A proline in a loop of the target, an HxlR family transcriptional regulator from Bacteroidota, lay among several aromatic side chains of the starting nanobody. The site extended from this loop across neighboring strands to helices rich in charged residues. All structures and binding outcomes here were computed predictions, and none was measured in an assay.

Target sequence: MEKIYKIGSKTFNCPVALASNVINGKWKLQIINLLSSAEKVRYHVLKNDIVGISEKMLIQHLRELEADGLVSRKVYPVVPPMVEYALTKAGKNFVPVISSLREWGEQYKK

Starting nanobody: EVQLVESGGGVVQPGGSLRLSCAASGFDVEFIFMSWVRQAPGKGPEWVSSILDEGDQKYYADSVKGRFTISRDNSKNTLYLQMNSLRPEDTALYYCAREESKGGRPRYKSSQGTLVTVSS

Backbone model:
């Protein structure tokens, strides 16, 4: 039995295809993982803790995750101004998938 | 190296207009949370306005809403603040800043500042 799955304007006939599209990006899983370990995380903590990510790539991934409804951001109009990121409810529901990937990776020979 | 160089300050009469510029090097303004901050003589710094990532989200302090407009030109890697309907209380040193964090504590990289004086 096939259903139509949507995220934004995109449609999929397979939930694995939808999930793959949502996490498509070199660092998206790492971003979700880091956000899962704290209630909210400042931008530069993410930049410092993800090895090799450029500012451009980090912002693009965060924007895509926000558009897909997994991440929220809050801008604080203080001095110094700051931006914080957190998982949405939907993003938190993805955390068990991260745990499964970790378990698989620990058993994999590489 | 990250550098921010601002310009455009000066003396203007109440009701006048000025446009501040902040030229950036060492990073792309397109992808960074950028802000204008001001400090009036004898007072602490006050956040004025911010622009987030691709420039679609702009934020203003209540004291400047409707009078100031933040913008950027990504081809010139430059941030702008258009200040209209200026008032004497807008007199301050204005500087641009980007968010920077080391060790999880919020920090700025900021320019030196350009003085705006609004007086009759």

That proline was target P81. Every substitution was made in the binder, with residues numbered sequentially along each chain rather than by an antibody scheme. Each mutant was compared with the parent sequence, the best design up to that point.

F31->Y + Q57->E changed a ring resting against target K56 and a glutamine grazing target R73. The pair was predicted to be favorable for binding and became the parent sequence. Y31 stayed against K56, while E57 formed a salt bridge to target R63 and binder E54 lost its own. An added acid plausibly suited this basic patch, though neither substitution was tested alone.

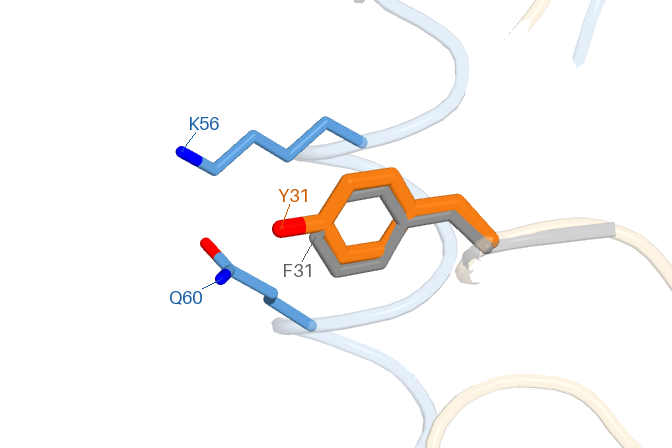
F31->Y beside target K56 and Q60, with the old side chain gray, the new one orange and target residues blue. These views use one predicted model apiece and draw its polar contacts as dashes; a bond that most other predictions lack is treated as absent in the text.

I32->L + E57->Y altered the contact with target E55 and the salt bridge to target R63. The predicted hold on the target loosened. The mutant could not be placed reliably, so loss of the charge pair was only a possible cause.

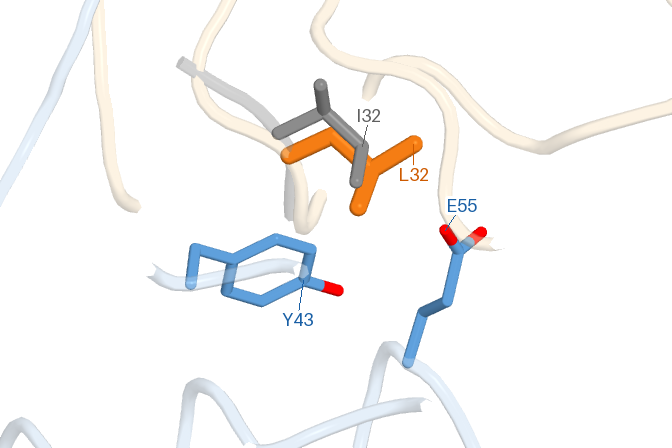
I32->L beside target Y43 and E55.

S35->W + L52->Y replaced a serine against target P81 and a leucine against target R73 and V75. This mutant was expected to attach less firmly. No dependable binding geometry emerged, and the larger rings may have crowded the interface.

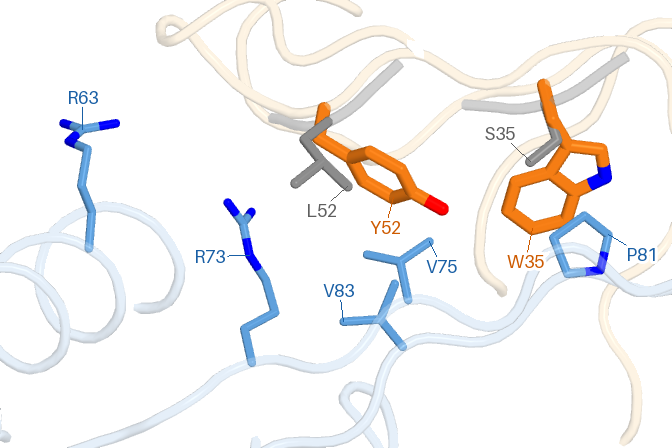
S35->W + L52->Y with target R63, R73, V75, P81 and V83.

Y31->F + I32->V trimmed the side chains touching target K56 and E55, respectively. In predicted binding, this was neither a gain nor a loss, and the parent sequence stayed. F31 still met K56, while V32 only brushed E55. The tyrosine hydroxyl seemed dispensable at this stage, hinting that E57 had contributed to the earlier gain.

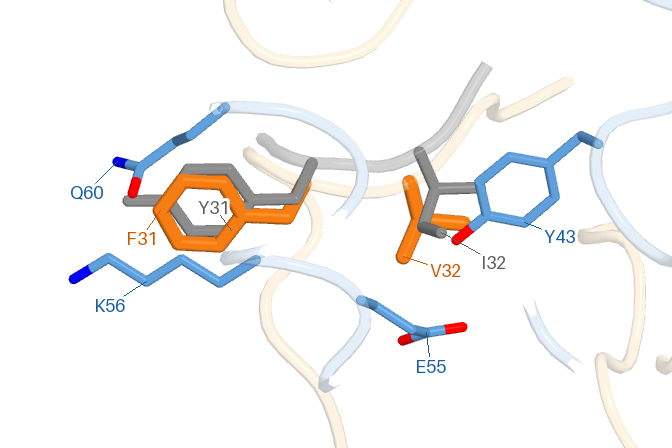
Y31->F + I32->V with target Y43, E55, K56 and Q60.

F27->E + E99->T replaced a ring that skimmed target E55 and a glutamate that paired with target R42 and hydrogen-bonded to the backbone of target H44. Predicted binding fell sharply, with no reliable placement of the binder. Threonine lacks the reach and charge of glutamate, but putting an acid in place of F27 could also have disturbed the binder's loop.

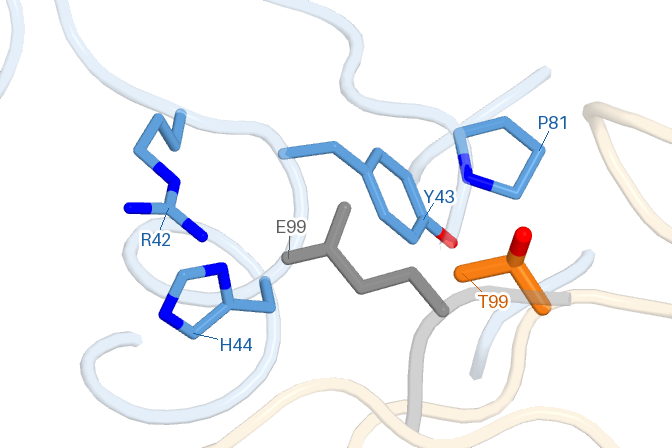
E99->T with target R42, Y43, H44 and P81.

D53->E + P106->L changed an aspartate that touched target I59 and paired with target R63 and R73, and a proline against target R42 and H44. The combination was computed to be unfavorable for binding. The modelled complex was too uncertain to show whether the longer acid or the loss of proline's rigidity mattered.

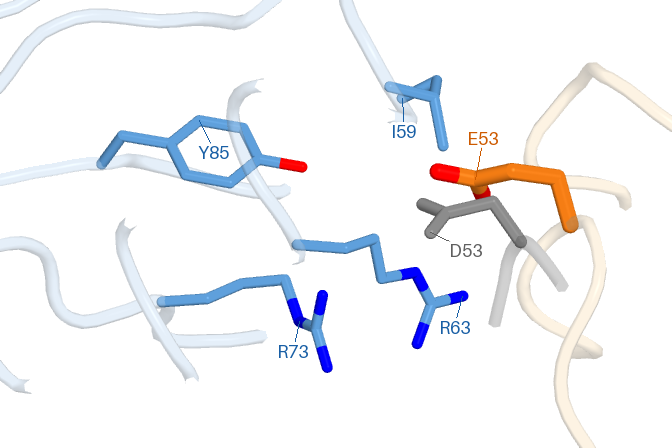
D53->E with target I59, R63, R73 and Y85.

Y31->W + E54->H replaced the ring on target K56 and an acid hydrogen-bonded to target Q60. The modelled hold was essentially unchanged, and neither substitution was kept. W31 spread across target K56, I59 and Q60, and H54 lay against target R63, so broader contact brought no evident net benefit.

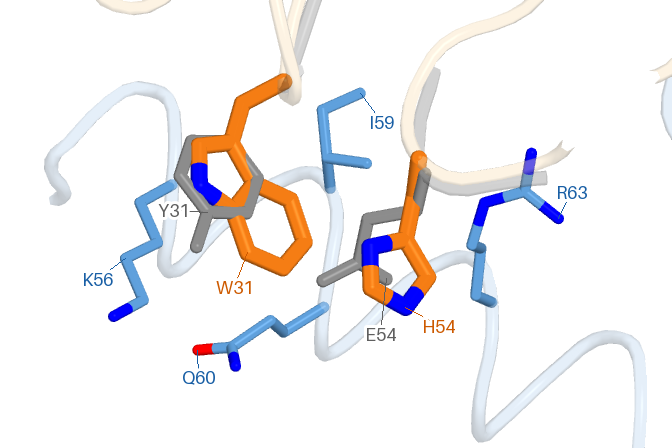
Y31->W + E54->H with target K56, I59, Q60 and R63.

F33->Q + D53->E exchanged a ring lying across target V75, P81, M82 and V83, and lengthened the acid paired with target R63 and R73. The mutant was predicted to attach more firmly and became the parent sequence. Q33 hydrogen-bonded to the backbone of target P81, E53 kept the salt bridges and added a hydrogen bond to target Y85, and binder Y31 gained a backbone hydrogen bond to target Y43. These polar contacts may have outweighed the lost packing. The earlier setback with E53 therefore seemed to reflect P106->L or the different neighbor at binder position 33.

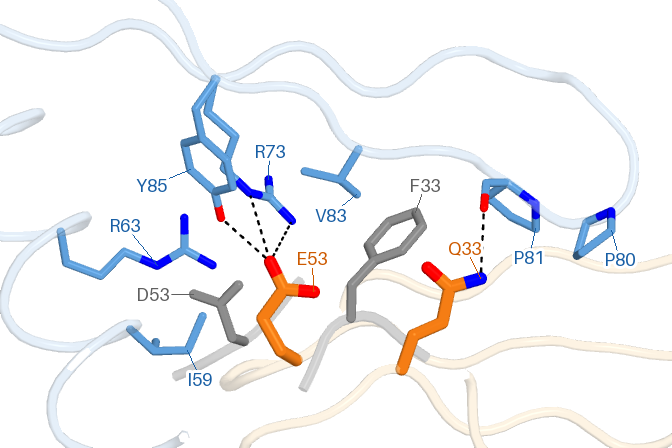
F33->Q + D53->E with target I59, R63, R73, P80, P81, V83 and Y85.

E54->G removed a side chain that touched target I59 and paired with target R63. In predicted binding, it was no better or worse than the parent sequence, which was retained. G54 hydrogen-bonded to R63 through its backbone, perhaps compensating, while binder E53 lost its bridge to target R73.

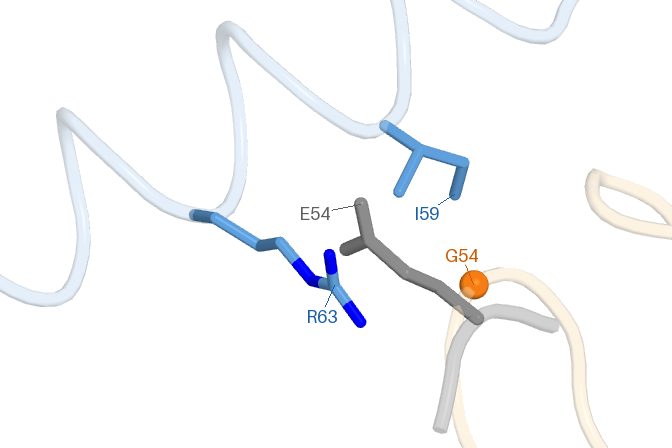
E54->G beside target I59 and R63.

F27->Y + S50->P changed a ring with no consistent target contact and a serine against target P81. Computed binding stayed level, and the mutant was set aside. Y27 remained out of steady contact, while P50 met both target P80 and P81. Binder W47 and Y59 lost contact with target P81 and V75, respectively, which may have offset the added packing.

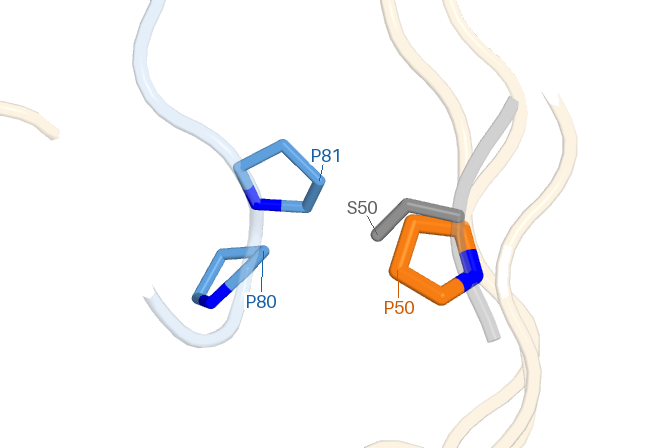
S50->P beside target P80 and P81.

Y31->I + G103->P replaced the tyrosine contacting target Y43, E55 and K56, and a glycine grazing target N48. The pair was predicted to be strongly unfavorable, and no trustworthy complex emerged. Losing the aromatic ring or stiffening the binder's loop could each have been responsible.

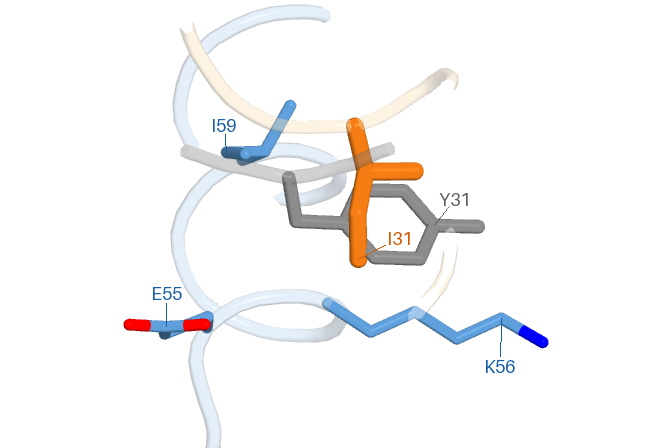
Y31->I with target E55, K56 and I59.

Y31->F + Q33->P altered the same tyrosine and the glutamine bonded to the backbone of target P81. The predicted hold loosened. F31 stayed against target E55 and K56 but lost the backbone bond to target Y43, and P33 made no lasting contact. Since Y31->F had been tolerated earlier, proline's inability to donate a hydrogen bond seemed the likelier cause.

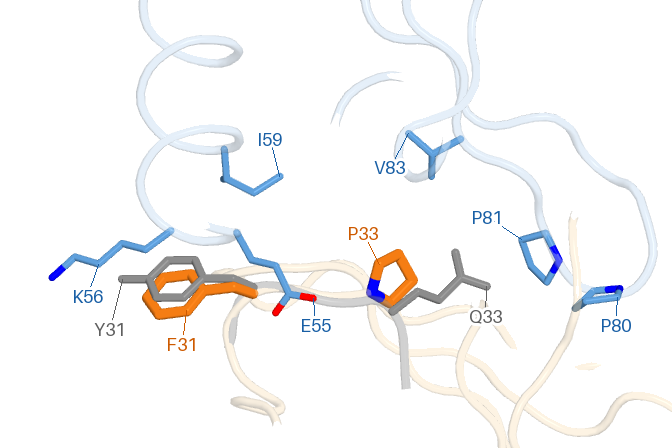
Y31->F + Q33->P with target E55, K56, I59, P80, P81 and V83.

Y59->H changed a ring lying against target V75 and P81. Carrying it, the binder was expected to attach less firmly. H59 reached only P81, suggesting that the smaller, more polar ring covered this hydrophobic surface less well.

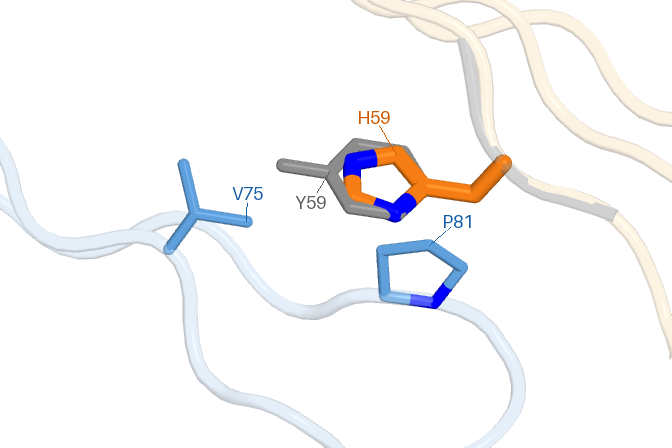
Y59->H beside target V75 and P81.

Y31->F + E99->W changed the tyrosine by target Y43, E55 and K56, and the glutamate engaging target R42 and H44. In predicted binding, this was a step backward. F31 again lacked the bond to Y43, and W99 lay against target P80 instead of the glutamate's partners. The lost salt bridge and hydrogen bonds probably cost more than the new packing returned.

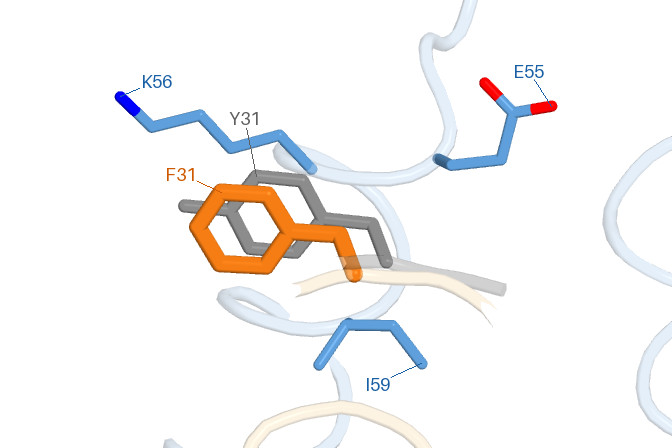
Y31->F with target E55, K56 and I59.

E53->H + Y108->W replaced the acid bonded to target R63, R73 and Y85, and a tyrosine just reaching target P80. With both in place, computed binding fell. H53 rested on target Y43, I59 and V83 without those bonds, W108 settled against P80, and binder E99 lost its bridge to target R42. Removing a negative charge beside the arginines was a likely cause.

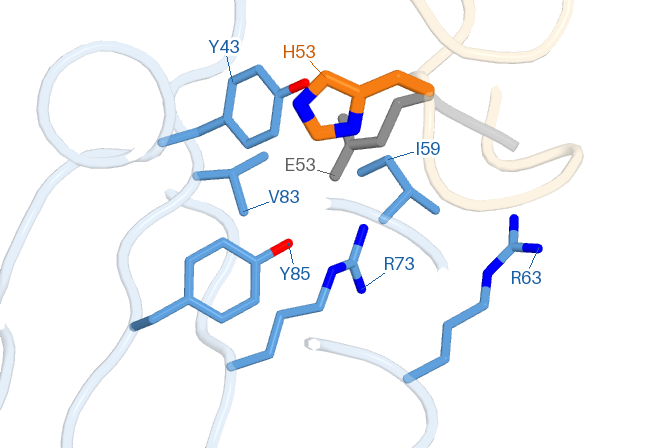
E53->H with target Y43, I59, R63, R73, V83 and Y85.

S50->P + Y108->W changed the serine on target P81 and the tyrosine at the edge of target P80. The pair was predicted to be favorable and became the parent sequence. P50 contacted P80 and P81, and W108 lay against P80, plausibly enclosing the target's prolines in more nonpolar surface. Neither substitution had brought a gain with its earlier partner, so their separate contributions remained unresolved.

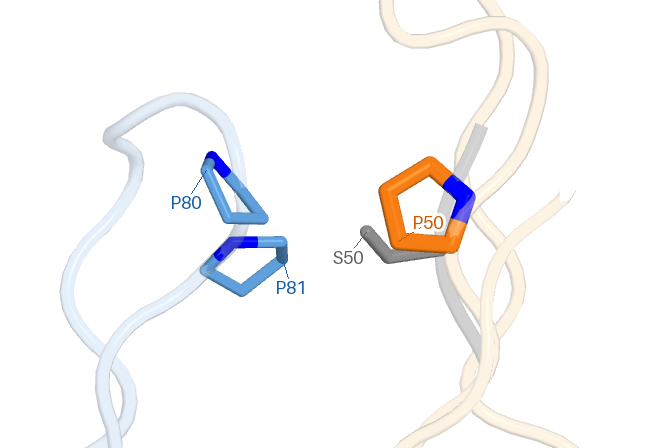
S50->P beside target P80 and P81.

K102->V replaced a lysine in marginal contact with target N48. The predicted hold tightened, and the substitution was carried forward. V102 had no persistent target contact, so its own contacts did not explain the gain. Binder Y31 and E99 gained hydrogen bonds to target Q60 and H44, respectively, which suggested an indirect effect.

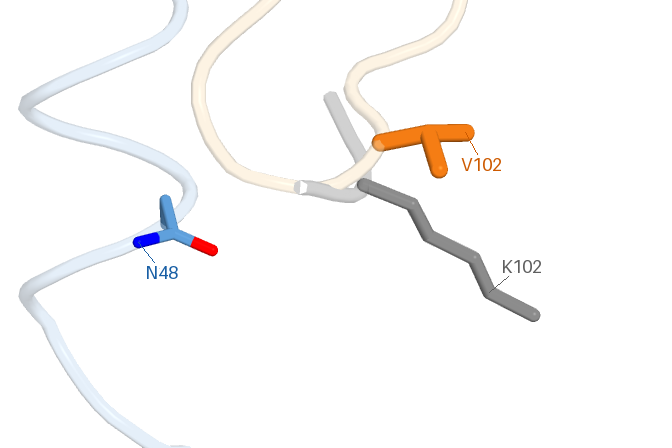
K102->V beside target N48.

Y59->R + G104->L replaced the ring on target P81 and a glycine lightly touching target H44, V45 and N48. The mutant was expected to attach far less firmly. R59 still met P81 and L104 skimmed H44, but the hydrogen bonds just gained by binder Y31 and E99 disappeared. A charge on the hydrophobic patch or added bulk in the binder's loop may have shifted the interface.

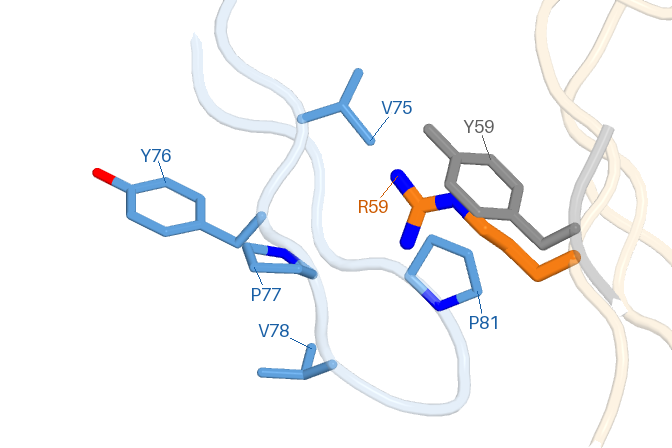
Y59->R with target V75, Y76, P77, V78 and P81.

The best design carried F31->Y + F33->Q + S50->P + D53->E + Q57->E + K102->V + Y108->W. It was predicted to bind far better than the starting nanobody, with moderate confidence in its modelled interface.

Final sequence: EVQLVESGGGVVQPGGSLRLSCAASGFDVEYIQMSWVRQAPGKGPEWVSPILEEGDEKYYADSVKGRFTISRDNSKNTLYLQMNSLRPEDTALYYCAREESVGGRPRWKSSQGTLVTVSS

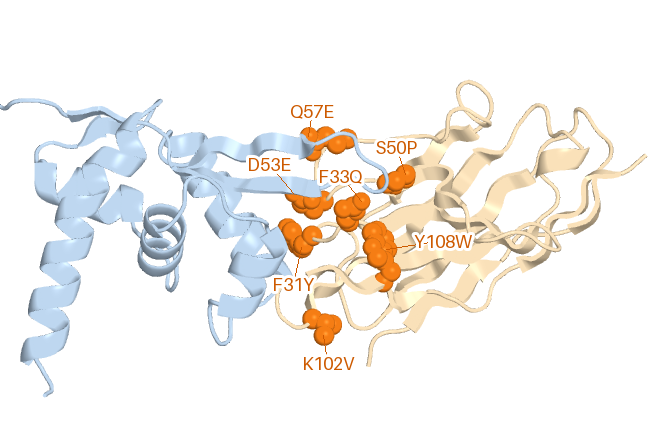
The final complex, with the target pale blue, the binder pale orange and side chains that differ from the start as orange spheres.

Overall, the predictions favored nonpolar rings around the target's V79, P80 and P81 loop, supplied by binder W47, P50, Y59 and W108, with binder L52 alongside and Q33 donating a hydrogen bond to the loop's backbone. They favored acids at binder positions 53 and 57, facing target R63 and R73, whereas the acid at 54 was dispensable. The better designs also kept an aromatic residue at binder position 31 against target K56 and a glutamate at 99 beside target H44, and valine was preferred to lysine at binder position 102.

The clearest substitution to avoid was Y59->H, which lowered predicted binding on its own. With less certainty, because they came in pairs, the predictions disfavored removing the binder's acids at 53, 57 or 99, placing large rings at 35 and 52, introducing isoleucine at 31, proline at 33 or arginine at 59, and replacing the binder's loop residues G103, G104 or P106.